The starting design is a nanobody of 113 residues that sits against helices and neighbouring loops of its target, a DUF3168 domain-containing protein from Desulfarculaceae.

Target sequence: MTRAQIIGDLMDCLRAMGPDQGQALAAAQVLRGIHLASEMNQMPGLCLFNERVETVEQSDRTAERRLVLHLWGAVHAVDQDYGQLDALAASVLAALADPALNPHWARTSAGPLEVYEGGAGDPLGLFDLELWVTYESPLATL

Starting design: DVQLQASGGGSVQAGGSLRLSCVASQNILRFSVLGWYRQVPGSQRERVALIRKGETYYAGSVEGRFTISRDNAKNSIYLQMNNLKPEDSAVYYCRAVGENEYWGQGTQVTVSS

Predicted starting complex, target first:
């Protein structure tokens, strides 16, 4: 398995959300790489990026690796109502846990979830969900 | 824009079979997810069957009885429903997901005892 395959599968997972996850997003609402809320033309918005790759264990020919990923979510929070942020986070967690959407569901773990709630005059809700995906690869391959 | 036209519903006795069809107005190779959902009045739509990246997934309640398939040349998605039970009675909706999410208009399936 490779880093590129796993991240691509997670992008496809998020783009495949539906009624079981409480909402669906257009593909343009789910972006690869770091995107600030000001860089998202559509909300709710998601972006997925890789912070680092850890080598957990290594043998002569293979390594056990852990992707440390971040999933950033952004919503409009009119009148400081952060219910849409909570709904987006719940949808993402449901999608990542769904074996029909995430082929890596058994190897995907949710880490810390950090929340940013904008003040008066800043109608943004943001989250940062850290994700871990473990996998095995050849030593010379990520 | 993409349109999905669902058909093949009807009334059948318990233990019977039906085959649902869904024809897309565009090439279904553009969609990463193809599926069938069902809804009874007063409930949320529930996933019945799904095709994603050449793999199929089924709700536990229909596994072994239902088969989802596709015909790329006919831009069609199918649901073969065998050994139907009264609890399978619902409106069935096809779904396609690509750049956007699209739904068929629904087709009623009624299974009597």
């Amino acid at each position: 398995m490779t880093r590129a395959q796993i991240i691509g599968d997670l992008m496809d997972c998020l783009r495949a959300m539906g009624p079981d996850q409480g909402q669906a997003l257009a593909a343009a609402q789910v972006l690869r790489g770091i995107h600030l809320a000001s860089e998202m033309n559509q909300m709710p918005g998601l972006c997925l990026f890789n912070e680092r790759v850890e080598t957990v264990e290594q043998s002569d020919r293979t390594a056990e690796r852990r992707l440390v990923l971040h999933l950033w979510g952004a919503v409009h929070a009119v009148d400081q109502d952060y219910g849409q942020l909570d709904a987006l986070a719940a949808s993402v967690l449901a999608a990542l846990a769904d074996p029909a959407l995430n082929p890596h569901w058994a190897r995907t773990s949710a880490g810390p979830l950090e929340v940013y709630e904008g003040g008066a005059g800043d109608p943004l809700g943001l989250f940062d969900l850290e994700l871990w995906v473990t996998y095995e690869s050849p030593l010379a391959t990520l | 824009d993409v349109q999905l036209q669902a058909s093949g519903g009807g009334s059948v006795q318990a233990g019977g079979s039906l085959r649902l069809s869904c024809v897309a107005s565009q090439n279904i190779l553009r969609f990463s997810v193809l599926g069938w959902y069902r809804q009874v009045p007063g409930s949320q739509r529930e996933r019945v069957a799904l095709i994603r990246k050449g793999e199929t997934y089924y709700a536990g309640s229909v596994e072994g009885r239902f088969t989802i398939s596709r015909d790329n040349a006919k831009n069609s998605i199918y649901l073969q429903m065998n050994n139907l039970k009264p609890e399978d009675s619902a409106v069935y909706y096809c779904r396609a997901v690509g750049e956007n999410e699209y739904w068929g208009q629904g087709t009623q399936v009624t299974v009597s005892s």

Residues are numbered sequentially along each chain, not by an antibody scheme. All structures and binding effects here are computed rather than measured, and they may be mistaken.

From the binder's framework, Tyr37 and Trp103 rest on target Pro19, while Arg47 forms salt bridges with target Asp20 and Asp98. Among its binding loops, the CDRs, Val33 of CDR1 meets target Ala16. In CDR2, Arg52 hydrogen-bonds to the target backbone at Asp9 and Leu101, Lys53 pairs with target Asp9 and Asp12, and Tyr57 lies against target Pro99 and Ala100. In CDR3, Arg95 and Glu99 hydrogen-bond to the target backbone at Met17 and Ala27, respectively.

Problem: Does changing the binder's leucine 50 to valine and arginine 95 to phenylalanine make a better binder than the start?

Solution: No, it is predicted to be far poorer. Leu50 in CDR2 only grazes target Ala100 and Leu101, whereas Arg95 gives target Met17 a hydrogen bond that a phenyl ring cannot supply. The candidate has no reliable placement on the target, so its new contacts are unknown, and either replacement could be responsible.

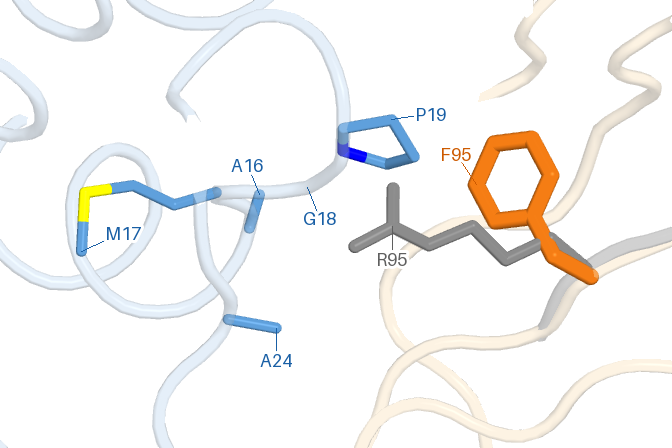
Arginine 95 (gray) to phenylalanine (orange) is overlaid on the earlier pose, with target residues including Met17 and Pro19 in blue. These views use one predicted model apiece and draw its polar contacts as dashes; the text counts only contacts that most of the models share.

Problem: Does changing tyrosine 57 to tryptophan and arginine 95 to threonine enhance binding?

Solution: No, predicted binding falls sharply, and no dependable pose emerges. Tryptophan may crowd target Pro99 and Ala100, and threonine is probably too short to reach target Met17, but the two effects cannot be separated.

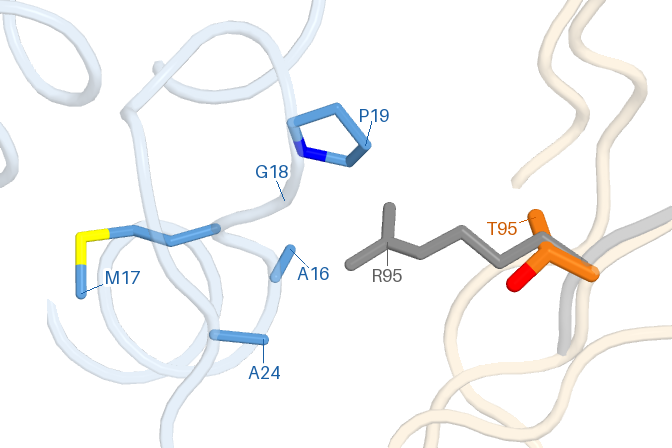
Arginine 95 to threonine is overlaid on the earlier pose near target Met17 and Gly18.

Problem: Is a candidate that changes lysine 53 to arginine and arginine 95 to tyrosine worse at binding?

Solution: Yes, it is computed to be much worse, and its position is uncertain. Arg53 keeps the positive charge that suits target Asp9 and Asp12, so suspicion leans toward the loss of Arg95.

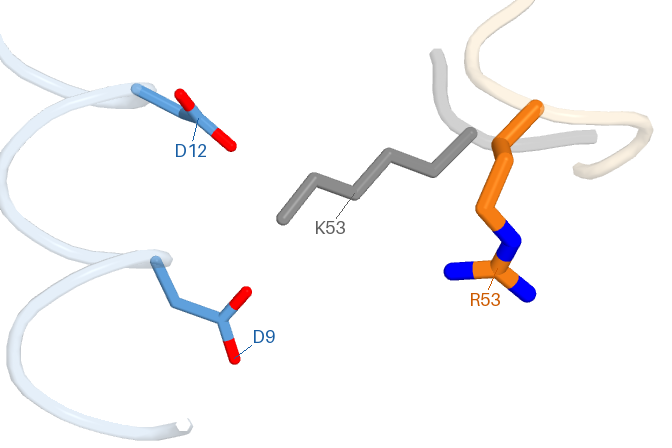
Lysine 53 to arginine is overlaid on the earlier pose beside target Asp9 and Asp12.

Problem: Does arginine 95 to methionine, alone, give a better binder?

Solution: No, the prediction is a far poorer one with no settled pose. Methionine is long and flexible like arginine but lacks its charged, hydrogen-donating tip. That tip, and its bond to the backbone of target Met17, therefore seems to matter.

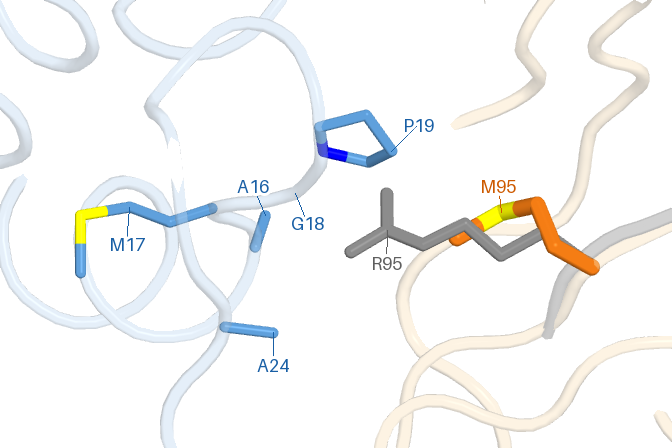
Arginine 95 to methionine is superimposed on the earlier pose near target Met17 and Ala24.

Problem: Do arginine 52 to lysine and tyrosine 57 to histidine together enhance binding?

Solution: Yes, they enhance predicted binding, and both are carried forward. Lys52 keeps arginine's packing and backbone hydrogen bond with target Leu101, gives up the bond to target Asp9, and settles against target Asp12, whose charge complements its own. His57 retains target Ala100 but no longer rests on Pro99. Smaller side chains may fit more comfortably here, though neither earns the credit alone.

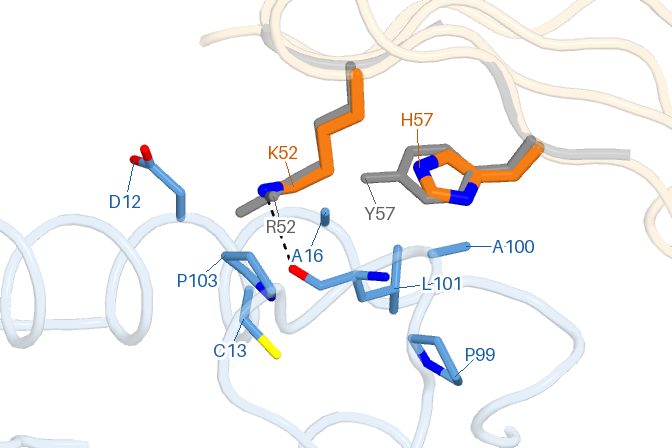
Arginine 52 to lysine and tyrosine 57 to histidine appear with target Asp12, Pro99, Ala100 and Leu101.

Problem: Is glycine 54 to aspartate worse for binding than the best design so far?

Solution: No, it is predicted to be better, and Asp54 stays. Neither residue makes a lasting contact with the target, so the contacts do not explain the gain. Replacing a flexible glycine might steady CDR2.

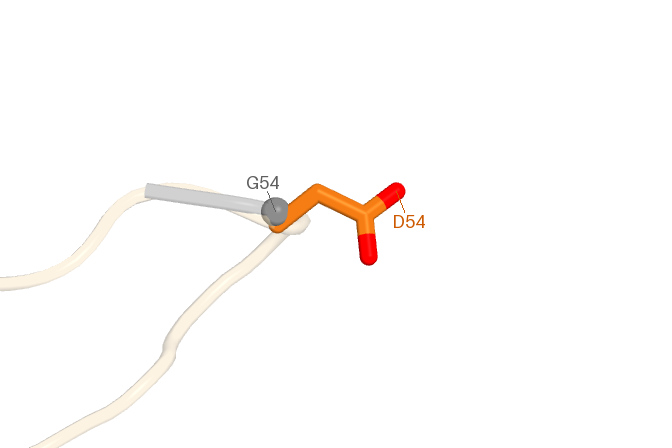
Glycine 54 to aspartate is shown, with no target residue near enough to draw.

Problem: Do histidine 57 to tyrosine and glycine 98 to aspartate make a better binder?

Solution: No, it is modelled as far poorer and cannot be placed with confidence. His57 rests on target Ala100, and binder Gly98 just brushes target Ala27. Since the starting design accommodates Tyr57, new bulk and charge at position 98 are the likelier trouble, although that is unproven.

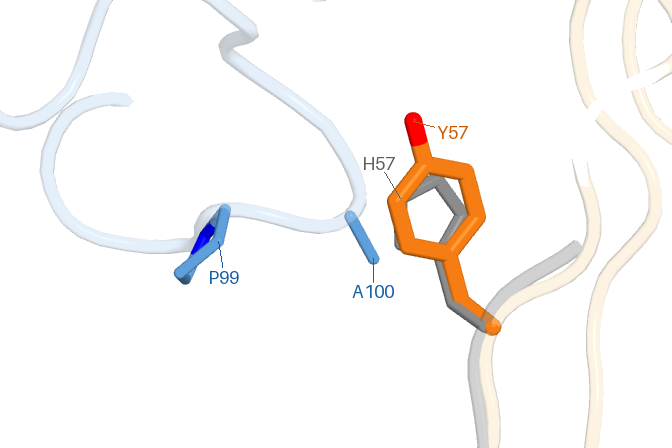
Histidine 57 to tyrosine appears beside target Pro99 and Ala100.

Problem: Does changing glycine 98 to valine and glutamate 99 to leucine enhance binding?

Solution: No, it greatly reduces computed binding and leaves the pose unresolved. Binder Glu99 bonds to target Ala27 backbone to backbone, which leucine could also do in principle. Perhaps branched valine distorts the loop, or two greasy side chains suit it poorly.

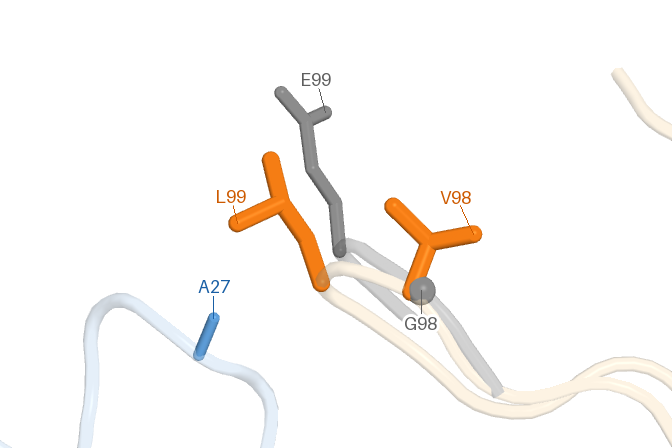
Glycine 98 to valine and glutamate 99 to leucine are overlaid on the earlier pose near target Ala27.

Problem: Is the candidate with valine 97 to arginine worse at binding?

Solution: Yes, it is expected to be much worse, with no trustworthy placement. Val97 in CDR3 only skims target Arg15. An arginine there could bring both crowding and repulsion between like charges.

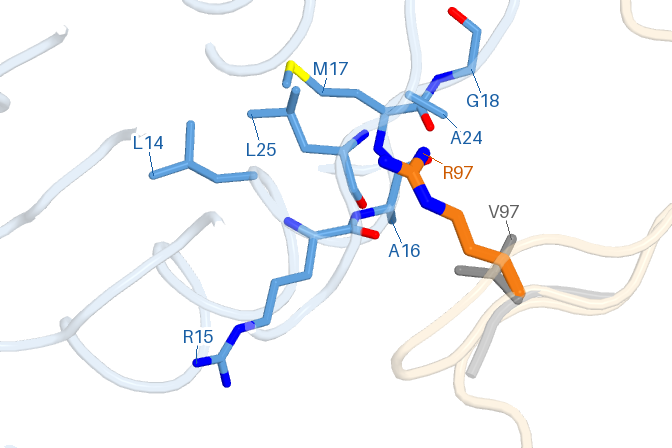
Valine 97 to arginine is superimposed on the earlier pose near target Arg15, Ala24 and Leu25.

Problem: Does histidine 57 to tryptophan, by itself, give a better binder?

Solution: No, it gives a far poorer predicted binder. Histidine fits against target Ala100, while the tryptophan candidate finds no convincing pose. The double ring is plausibly too large for this spot on the target's loop.

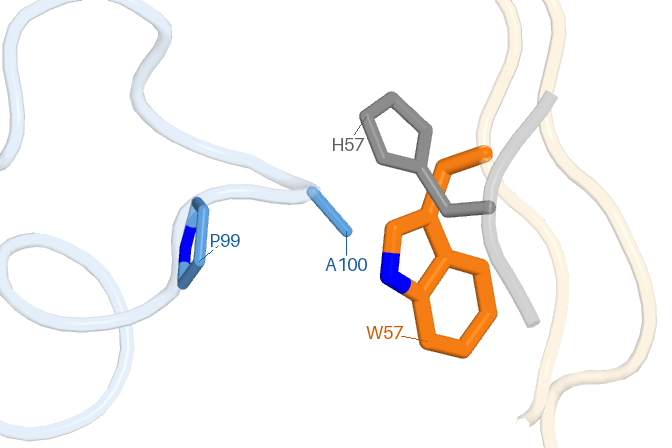
Histidine 57 to tryptophan is shown with target Pro99 and Ala100.

Problem: Do lysine 53 to asparagine and arginine 95 to asparagine enhance binding?

Solution: No, modelled binding drops steeply and the arrangement becomes uncertain. Short, neutral asparagine cannot reproduce the salt bridges from Lys53 to target Asp9 and Asp12, and probably cannot reach target Met17 from position 95. Both losses may contribute.

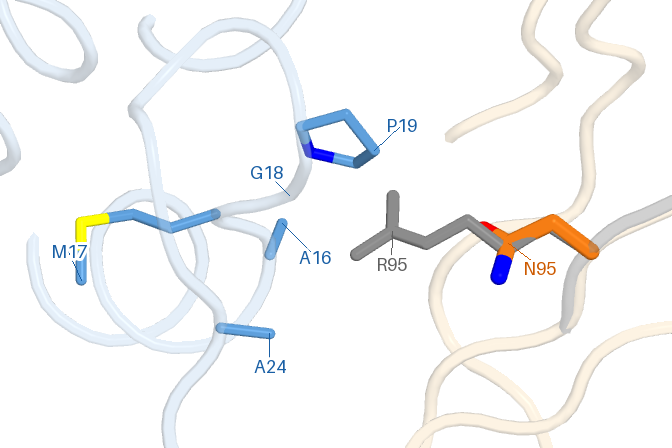
Arginine 95 to asparagine is overlaid on the earlier pose near target Met17 and Pro19.

Problem: Is binding worse after changing arginine 30 to aspartate and glutamate 99 to threonine?

Solution: No, it is predicted to be about equivalent, and the pair is not adopted. Position 30 in CDR1 has no persistent target contact with either charge. Thr99 keeps the bond to target Ala27, as is reasonable for an interaction made by the main chain.

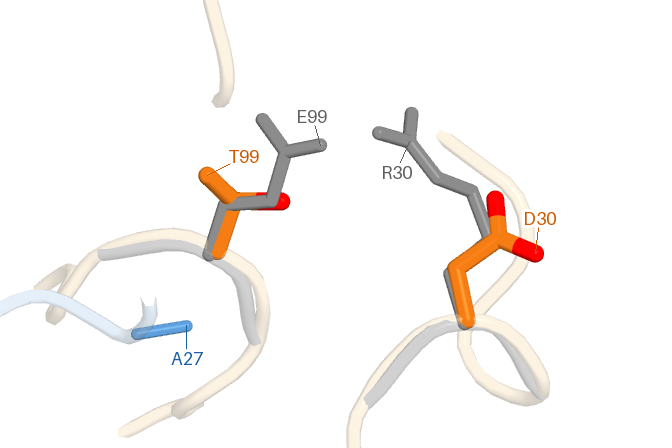
Arginine 30 to aspartate and glutamate 99 to threonine are shown, along with target Ala27.

Problem: Do leucine 50 to phenylalanine and arginine 95 to lysine make a better binder?

Solution: No, the computed result is far poorer, without a reliable pose. Lysine keeps the charge but may lack the reach or geometry to bond with target Met17. Phenylalanine could also crowd target Ala100 and Leu101, which leucine touches lightly.

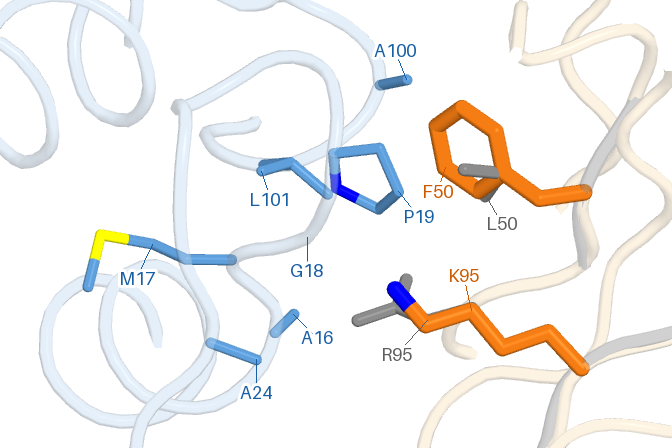
Leucine 50 to phenylalanine and arginine 95 to lysine are overlaid on the earlier pose with target Met17, Ala100 and Leu101.

Problem: Does changing histidine 57 to leucine along with arginine 95 to lysine enhance binding?

Solution: No, predicted binding is greatly reduced, and the contacts with target Ala100 and Met17 can no longer be assigned. Both Lys95 candidates fare badly, hinting that charge is not enough, though each carries a second replacement.

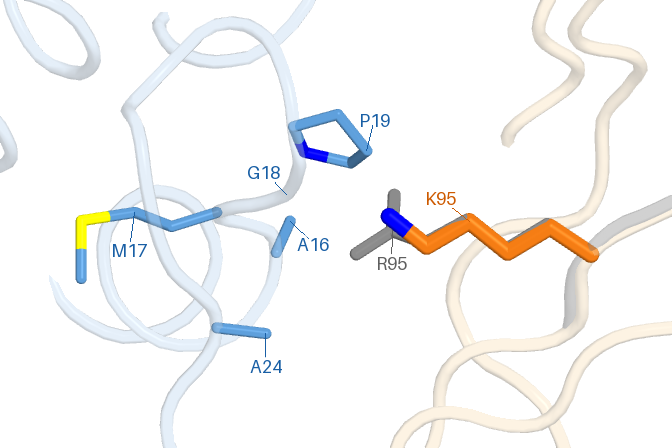
Arginine 95 to lysine is superimposed on the earlier pose near target Met17 and Gly18.

Problem: Is arginine 95 to tyrosine, on its own, worse for binding?

Solution: Yes, it is modelled as much worse, with no clear placement. Tyrosine can donate a hydrogen bond, but its rigid, neutral ring is apparently no substitute for arginine beside the backbone of target Met17.

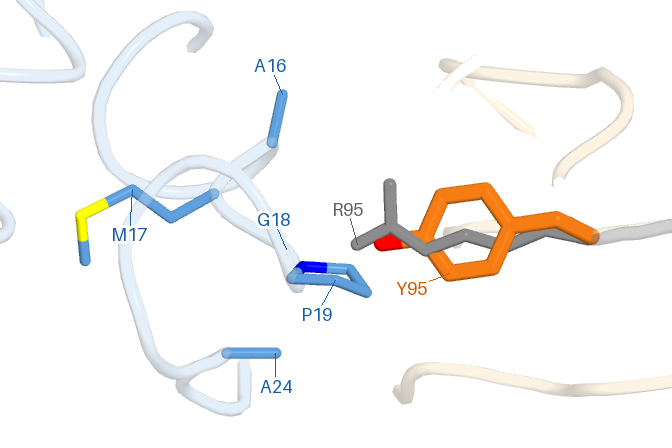
Arginine 95 to tyrosine is overlaid on the earlier pose near target Met17 and Ala24.

Problem: Do valine 33 to isoleucine and histidine 57 to tryptophan give a better binder?

Solution: No, it is expected to be far poorer, and its pose is doubtful. In the best design so far, Val33 only brushes target Ala16 and His57 lies on target Ala100. Trp57 alone already brings a large setback, so we learn only that Ile33 does not rescue it.

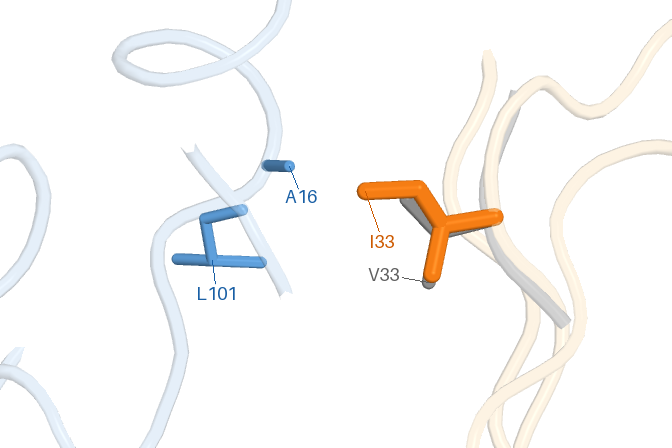
Valine 33 to isoleucine is overlaid on the earlier pose beside target Ala16 and Leu101.

Problem: Does changing arginine 30 to serine and glutamate 99 to aspartate enhance binding?

Solution: Yes, computed binding improves, and both replacements are kept. Ser30, like the arginine, has no regular partner on the target, and Asp99 preserves the main-chain bond to target Ala27. These unchanged contacts reveal neither the cause of the gain nor which replacement supplies it.

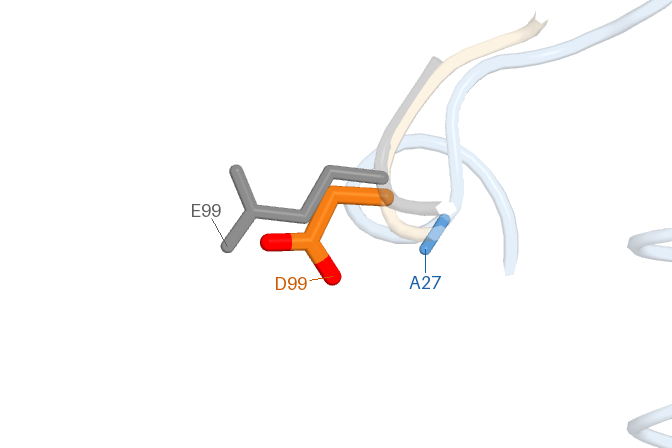
Glutamate 99 to aspartate appears beside target Ala27.

Problem: Is lysine 52 to tyrosine worse for binding than the best design so far?

Solution: No, the two are predicted to be roughly on par, so Lys52 remains. Lysine lies against target Asp12 and Leu101 and bonds to the latter's backbone. Tyrosine bonds to both backbones and rests on target Ala16, Ala100 and Leu101, while binder Lys53 gains packing against target Asp12. The broader contact may merely offset the lost positive charge.

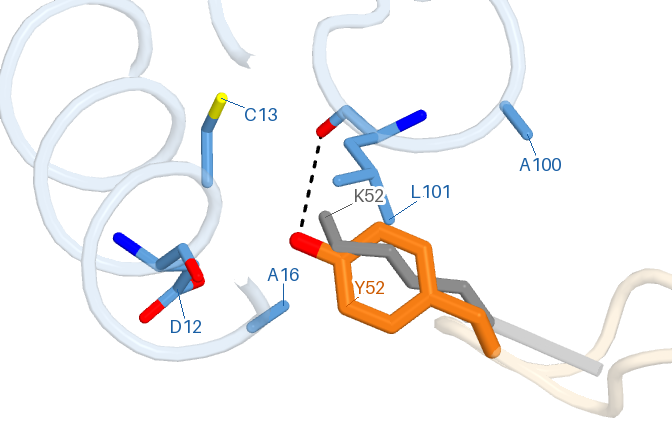
Lysine 52 to tyrosine is shown with target Asp12, Ala16, Ala100 and Leu101.

The best design overall changes arginine 30 to serine, arginine 52 to lysine, glycine 54 to aspartate, tyrosine 57 to histidine and glutamate 99 to aspartate. It is predicted to bind far better than the start, with moderate confidence in the modelled interface.

Final design: DVQLQASGGGSVQAGGSLRLSCVASQNILSFSVLGWYRQVPGSQRERVALIKKDETHYAGSVEGRFTISRDNAKNSIYLQMNNLKPEDSAVYYCRAVGDNEYWGQGTQVTVSS

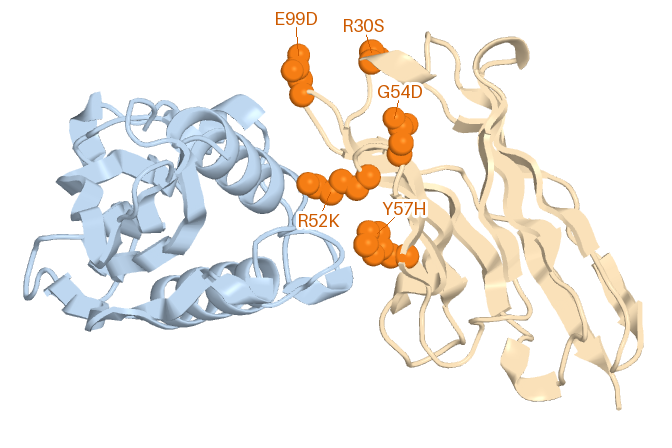
The whole complex shows the target in pale blue and the binder in pale orange, with side chains that differ from the start as orange spheres.

What, then, does this target want from a binder? Most clearly, the predictions favor arginine at binder position 95, hydrogen-bonded to the backbone of target Met17. Every candidate without it fares far worse, including those where methionine or tyrosine is the only change.

The favored design also meets the target's acidic residues with positive charges, Lys53 at target Asp9 and Asp12, and Arg47 at target Asp20 and Asp98. Binder Tyr37, Arg45 and Trp103 gather around target Pro19, while binder Val33, Leu50 and Glu101 rest on target Ala16, Ala100 and Ala24, respectively. These roles come from the modelled structure, since none of these positions is varied alone.

Against target Ala100 and Leu101, the predictions favor a compact histidine at binder position 57 together with lysine at 52, where tyrosine does about as well. Binder position 99 works through its backbone and accepts glutamate, threonine or aspartate, with aspartate favored in company with Ser30. Asp54 helps without any steady contact. The predictions argue against tryptophan at 57, against arginine at 97 near target Arg15 and, less certainly because it never changes alone, against replacing the binder's Gly98.